Binder design against diphosphoinositol-polyphosphate diphosphatase

An arginine on a loop of the target, with serines on one side and a phenylalanine on the other, is the landmark of this site, and several binder side chains gather around it. The target is a diphosphoinositol-polyphosphate diphosphatase from Bilateria, and the binder is a 65-residue minibinder. All structures and binding effects here are computed, so however plausible they look, they remain predictions without measurement.

Target sequence: KMKIKIDQIRTYDDAGYRQRAACLCFRSECESEILLVSSSRFHDLWIVPGGGLEPGEDPATTAVREVHEEAGVVGQLGRLIDVFENKERNTKTYVYVLIVQQLDEEYDDAKGIGRIRRWFTIPEANKILSQHKPVQMEYIEKLCQ

Starting design: SGMDKFLIALKFEDEDDFMKEYGLKNNDDWKKFAYEQFGKDKGISFEDFKNLTDDEIYERFIKAQ

The landmark is target Arg41. Elsewhere the target offers Arg18 and Arg20 on a strand, Arg10, Arg89 and Lys133 in loops, and a helix bearing Glu66, Glu69 and Glu70. The binder meets these mainly with its first two helices and the loop between them. Mutations always refer to the binder, and each variant is made from and compared with the current lead, initially the starting design.

The variant p.Phe12Tyr/p.Lys20Gln/p.Asn26Asp is predicted to impair binding. In the lead, loop residue Phe12 rests against target Arg10 and Arg18, Lys20 in helix 2 forms salt bridges with the target's glutamate cluster, and loop residue Asn26 grazes target Ser40. The variant cannot be placed reliably, so its contacts are unknown. Losing the lysine's charge is a plausible cause, but the mutations cannot be separated.

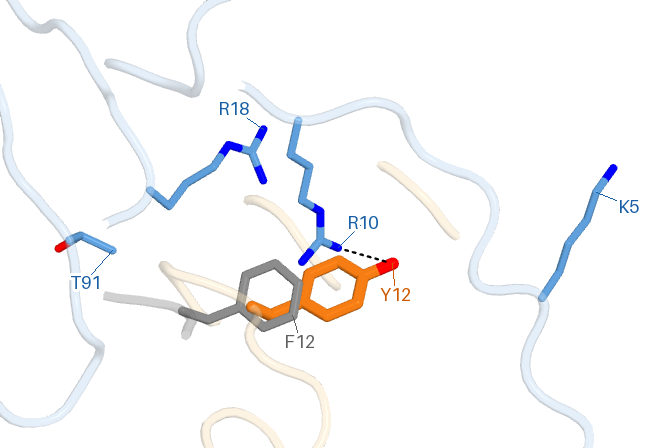
The site of p.Phe12Tyr near target Arg10 and Arg18, with the old side chain gray, the new one orange and target residues blue. Throughout, dashed lines are the polar contacts of just the one model drawn; some don't hold up in repeat predictions, and the text doesn't count them.

With p.Glu15Gln/p.Phe38Trp, the score is essentially unchanged. Binder position 15, in helix 2, exchanges its salt bridge to target Arg41 for a hydrogen bond and packing, and leaves Phe42. In helix 3, Trp38 reaches target Met2, where phenylalanine had no lasting contact. A neutral partner for Arg41 may suffice here, or the changes may offset each other.

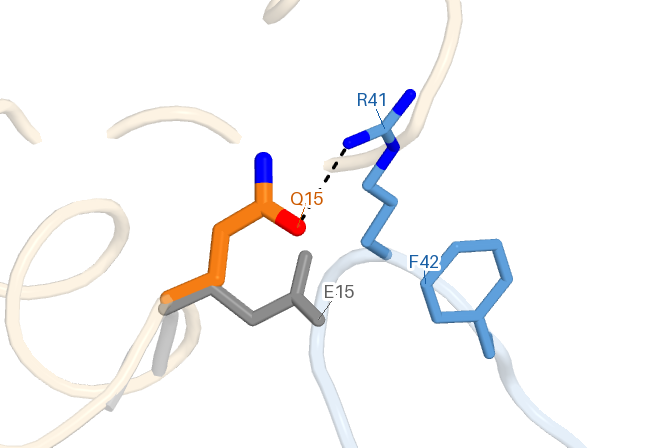
The mutation p.Glu15Gln beside target Arg41 and Phe42.

Next, p.Met19Phe/p.Lys20Glu scores far below the current lead. Binder Met19, in helix 2, originally lies against target Arg41, and the variant yields no trustworthy pose. A glutamate at position 20 would face target Glu66, Glu69 and Glu70, turning attraction into repulsion. That is a likely explanation, though this pair alone cannot establish it.

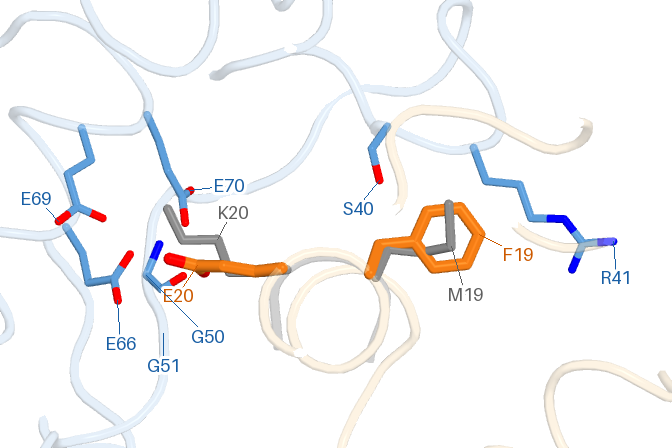
The mutations p.Met19Phe/p.Lys20Glu, laid onto the earlier design's pose, with target Arg41, Glu66, Glu69 and Glu70.

The calculation disfavors p.Asp17Ser/p.Phe38Tyr. Binder Asp17, in helix 2, pairs with target Arg18 and Arg20, whereas the uncharged serine only brushes Arg20. Tyr38 picks up target Met2, the binder's loop contacts rearrange, and its Asp16 loses target Lys133. Removing a carboxylate from between arginines seems the likelier cost, although the tyrosine may contribute.

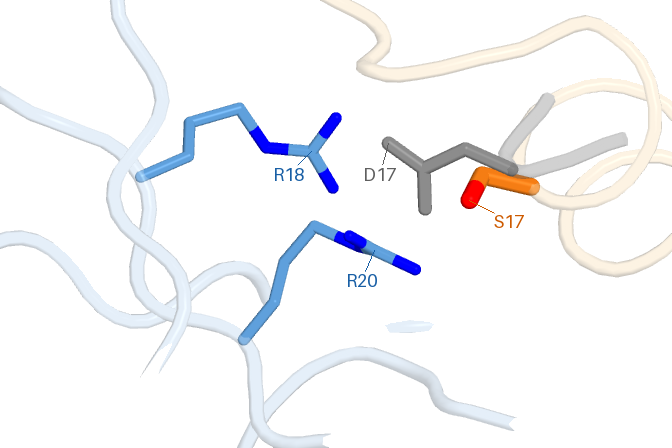
The mutation p.Asp17Ser next to target Arg18 and Arg20.

On its own, p.Asp16Asn is predicted to be harmless, with no gain. This helix 2 residue keeps its packing on target Ser39 and Ile47 and its hydrogen bonds to Ser40, but loses the Ser39 hydrogen bond and the Lys133 salt bridge. Binder Asp17 also lets go of target Arg18, while small packing contacts appear elsewhere. Shape and hydrogen bonding may matter more than charge at position 16.

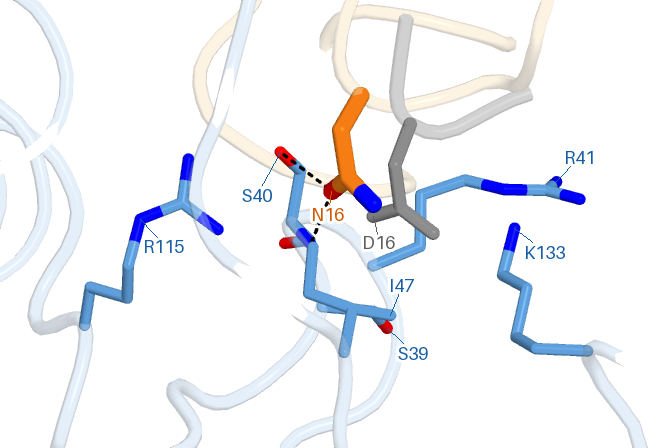
The mutation p.Asp16Asn among target Ser39, Ser40, Ile47 and Lys133.

The variant p.Ala9Glu scores level with the current lead. In binder helix 1, the longer glutamate lies against target Met2, which alanine scarcely reached. Methionine offers no charge to pair with, which may be why the extra contact earns nothing.

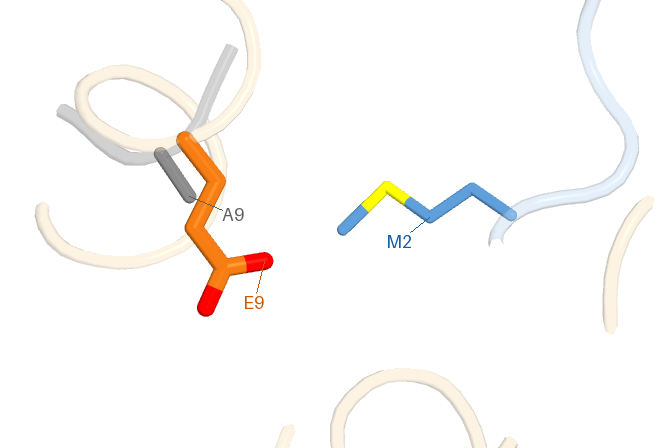
The mutation p.Ala9Glu beside target Met2.

By the score, p.Glu13Ser is inferior. From the binder's loop, Glu13 packs against target Arg20 and Asn86 and hydrogen bonds to Asn86 and Thr91, while its backbone bonds to Arg89. Serine makes only glancing contacts. The pose shifts, and binder Leu10 and Lys11 lose their backbone bonds to target Arg10. The glutamate's reach and hydrogen bonding appear to hold the loop in place.

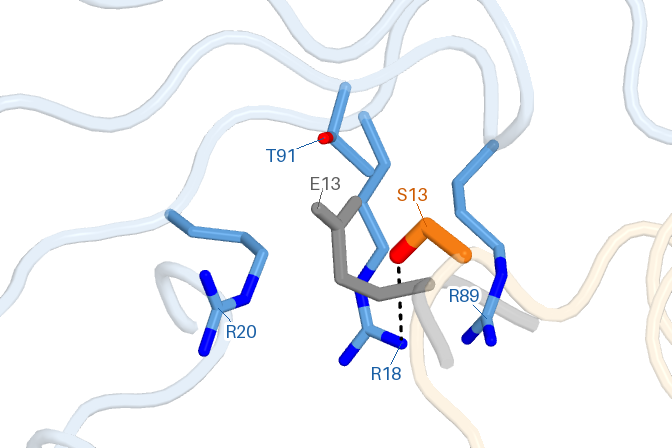
The mutation p.Glu13Ser, with the old binder laid onto the new pose, near target Arg18, Arg20, Arg89 and Thr91.

For p.Asp54Ser, the calculation finds little difference. The salt bridge from binder helix 5 to target Arg41 disappears, as does the packing of binder Trp30 on that arginine. Arg41 has other partners, including binder Glu15 and Asn27, so this bridge may be redundant.

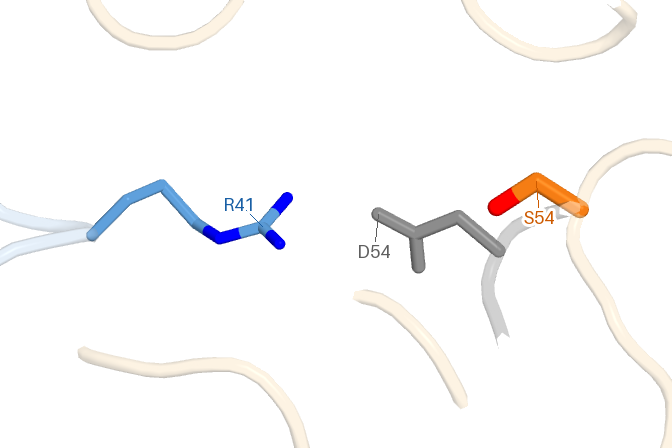
The mutation p.Asp54Ser opposite target Arg41.

Shortening a helix 2 side chain with p.Glu21Asp leaves predicted binding about where it was. Either acid forms a salt bridge with target Arg18, so the difference in length seems easily absorbed.

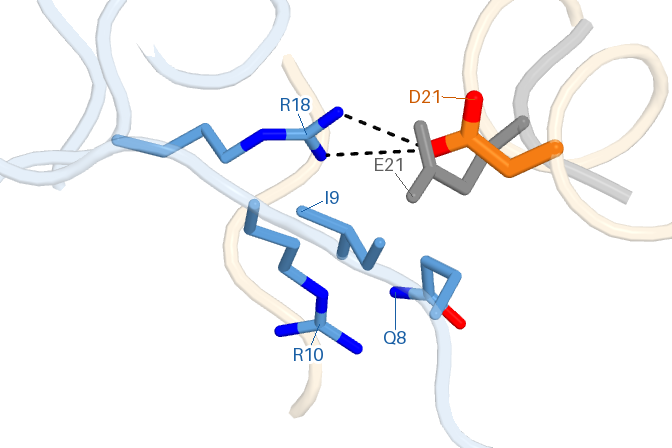
The mutation p.Glu21Asp near target Arg10 and Arg18.

The variant p.Phe12Gln is neither favored nor disfavored. The ring's packing on target Arg10 and Arg18 is lost, and glutamine just skims Arg89. The pose moves, bringing binder Leu7 onto target Arg89 and binder Glu13 into a salt bridge with target Arg10. These contacts may compensate for the missing ring. None of the variants so far replaces the starting design.

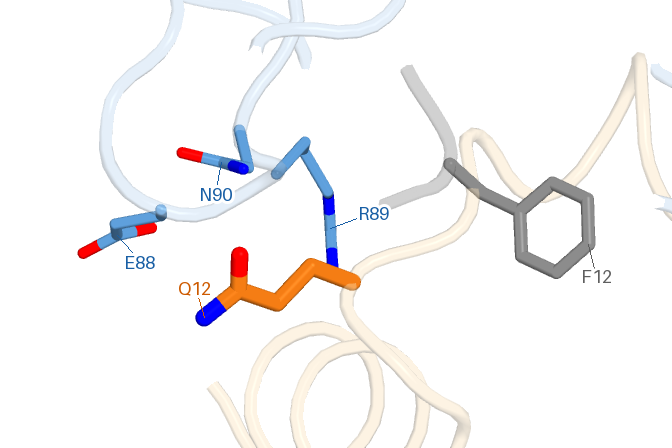
The mutation p.Phe12Gln, with the old binder laid onto the new pose, near target Glu88, Arg89 and Asn90.

Taken alone, p.Met19Phe is predicted to improve binding, and it becomes the current lead. Phenylalanine covers target Ser40 as well as Arg41, and binder Phe38 gains target Ile4, though binder Asp16 gives up a hydrogen bond to Ser40. A flat ring suits an arginine, and the broader contact may explain the gain. The result also points to p.Lys20Glu as the damaging member of the earlier pair.

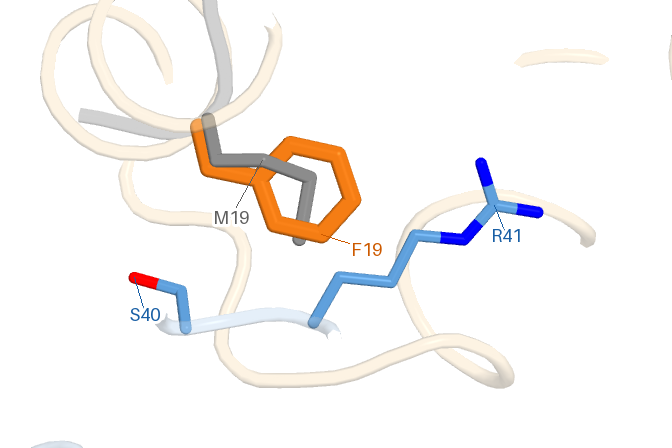
The mutation p.Met19Phe against target Ser40 and Arg41.

The combination p.Leu10Gln/p.Asn26Tyr/p.Gln65Asn is strongly disfavored by the calculation. No dependable pose emerges. Binder Asn26 and the terminal Gln65 had only marginal contacts, whereas Leu10, in helix 1, packed on target Ile4 and made a backbone bond to Arg10. A polar residue could unsettle that helix end, but the bulky tyrosine cannot be excluded as the cause.

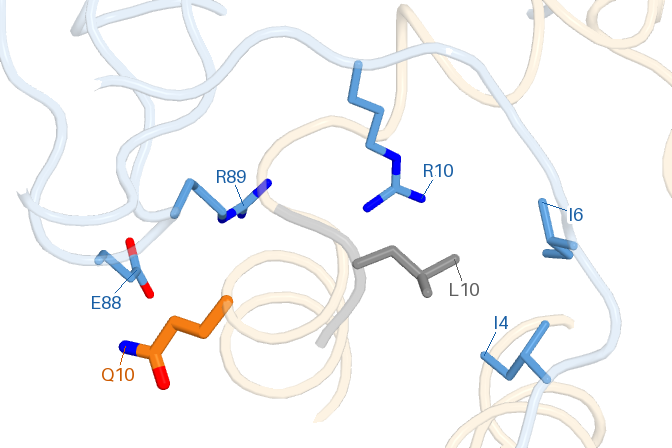
The mutation p.Leu10Gln, laid onto the earlier design's pose, near target Ile4, Ile6 and Arg10.

The variant p.Ile8Asp scores above the current lead and takes its place. In binder helix 1, isoleucine lay against target Glu88 and Arg89. Aspartate forms a salt bridge with Arg89, though it sits close to the like charge of Glu88. Binder Asp4, Leu7 and Lys11 gain contacts with this same target loop, while binder Leu10 loses its backbone bond to target Arg10. The benefit could come from the charge or from a smaller side chain letting the helix settle.

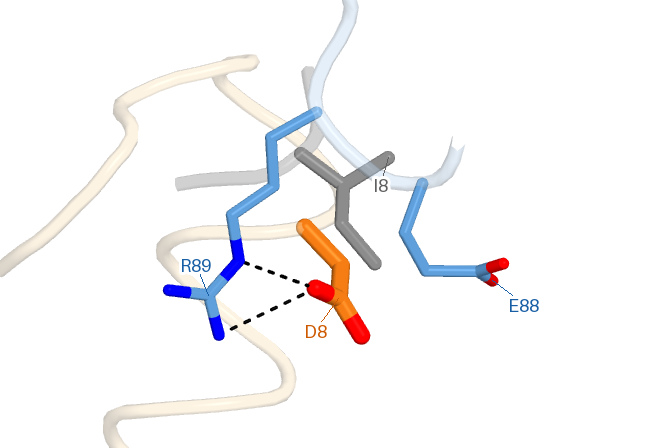
The mutation p.Ile8Asp facing target Glu88 and Arg89.

Together, p.Lys11Glu/p.Phe19Met/p.Gln37Asn are predicted to be helpful, and all are carried forward. Binder Lys11, in the loop, touched target Arg89 and the backbone of Glu88. Glu11 forms a salt bridge with Arg10, a hydrogen bond with Tyr12 and a backbone bond with Arg18, and packs on Arg89 and Asn90. The restored Met19 keeps Arg41 but leaves Ser40, and position 37, in helix 3, moves from target Ile4 to Ile6. An acid among arginines is the most appealing explanation, particularly as phenylalanine was earlier preferred at 19, but its effect is not isolated.

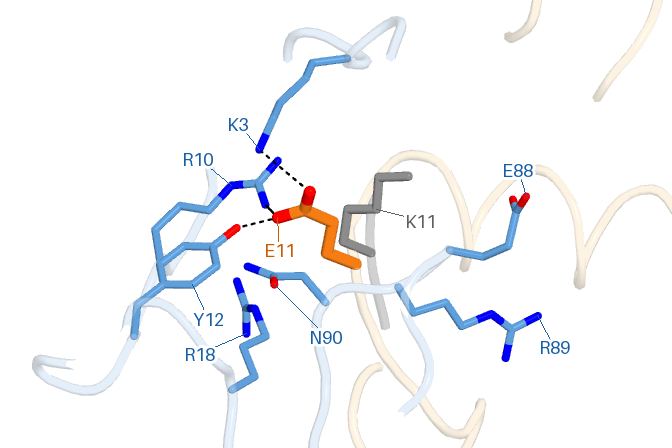
The mutation p.Lys11Glu among target Arg10, Tyr12, Arg18, Arg89 and Asn90.

The calculation favors p.Asp8Ala/p.Ala9Leu, which becomes the current lead. Binder Ala8 gives up the salt bridge to target Arg89 but escapes the repulsion from Glu88. Leu9 has no persistent target contact, whereas alanine there touched Ile4. Elsewhere, binder Glu21 gains target Gln8 and binder Asn37 gains Ile4. The contacts do not clearly explain the improvement. Both alanine and leucine suit helices, so a steadier helix 1 is one possibility, and the charge at position 8 appears dispensable.

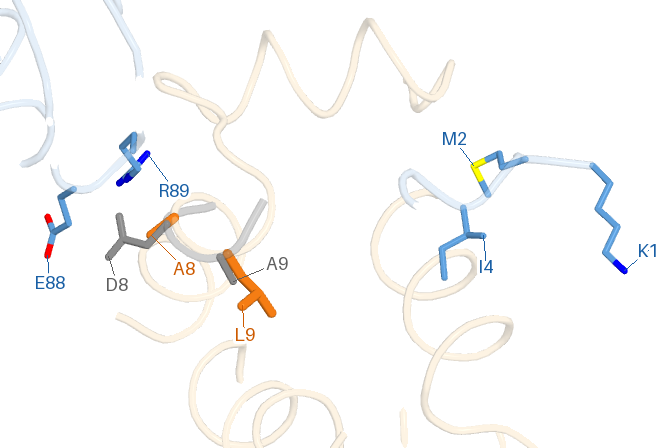
The mutations p.Asp8Ala/p.Ala9Leu near target Met2, Ile4, Glu88 and Arg89.

The variant p.Glu11Lys/p.Glu15Asp/p.Asn37Gln is far inferior by the score. Binder Lys11 keeps the backbone bond to target Arg18 and packing on Asn90, but loses the Arg10 salt bridge and the hydrogen bonds to Tyr12 and Asn90. Binder Asp15 retains target Arg41 and adds Lys133, and Gln37 still rests on target Ile4. The visible losses center on position 11, which supports a preference for glutamate there, although the other mutations may share the blame.

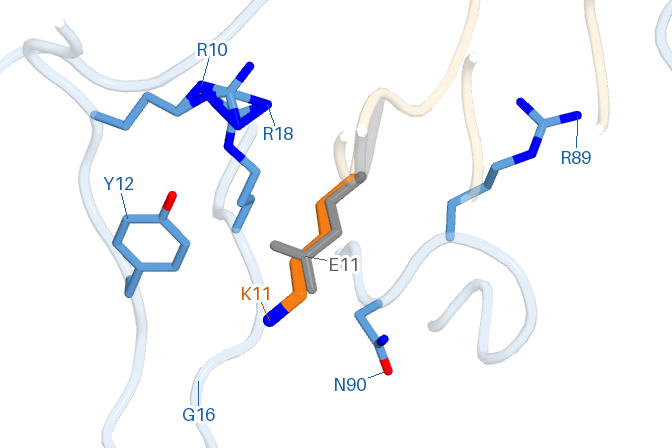
The mutation p.Glu11Lys near target Arg10, Tyr12, Arg18 and Asn90.

The best design overall therefore carries p.Ile8Ala/p.Ala9Leu/p.Lys11Glu/p.Gln37Asn relative to the start, with methionine back at position 19. It scores far above the starting design, and its interface is modelled with confidence.

Final design: SGMDKFLALLEFEDEDDFMKEYGLKNNDDWKKFAYENFGKDKGISFEDFKNLTDDEIYERFIKAQ

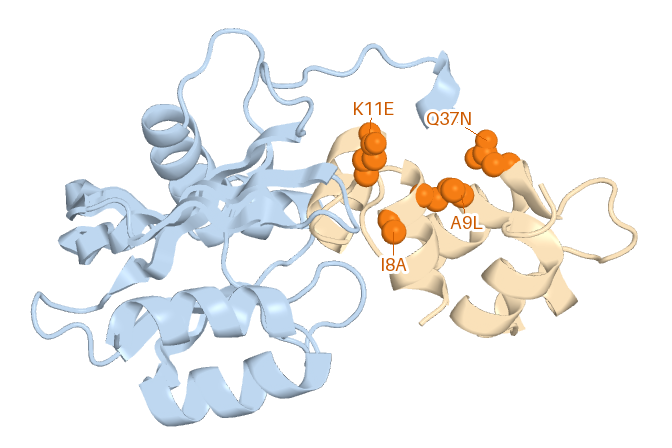
The whole final complex, with the target pale blue, the binder pale orange and side chains that differ from the start as orange spheres.

The predictions favor an acidic binder loop and adjoining helix against this arginine-rich site. The clearest case is Glu13, which reaches target Asn86 and Thr91. Variants with several mutations also support Glu11 facing target Arg10, Asp17 facing Arg20, and a positive Lys20 facing the target's glutamates. Around target Arg41, they favor a polar partner at binder position 15 and packing from position 19, where phenylalanine beats methionine in the direct comparison even though the best design has methionine. Position 8 seems to prefer something smaller than isoleucine, while 16, 21 and 54 tolerate the substitutions tried. The calculations argue against short, neutral side chains at 13 and probably 17, lysine at 11 and an acid at 20, and they suggest caution about replacing Leu10 with a polar residue.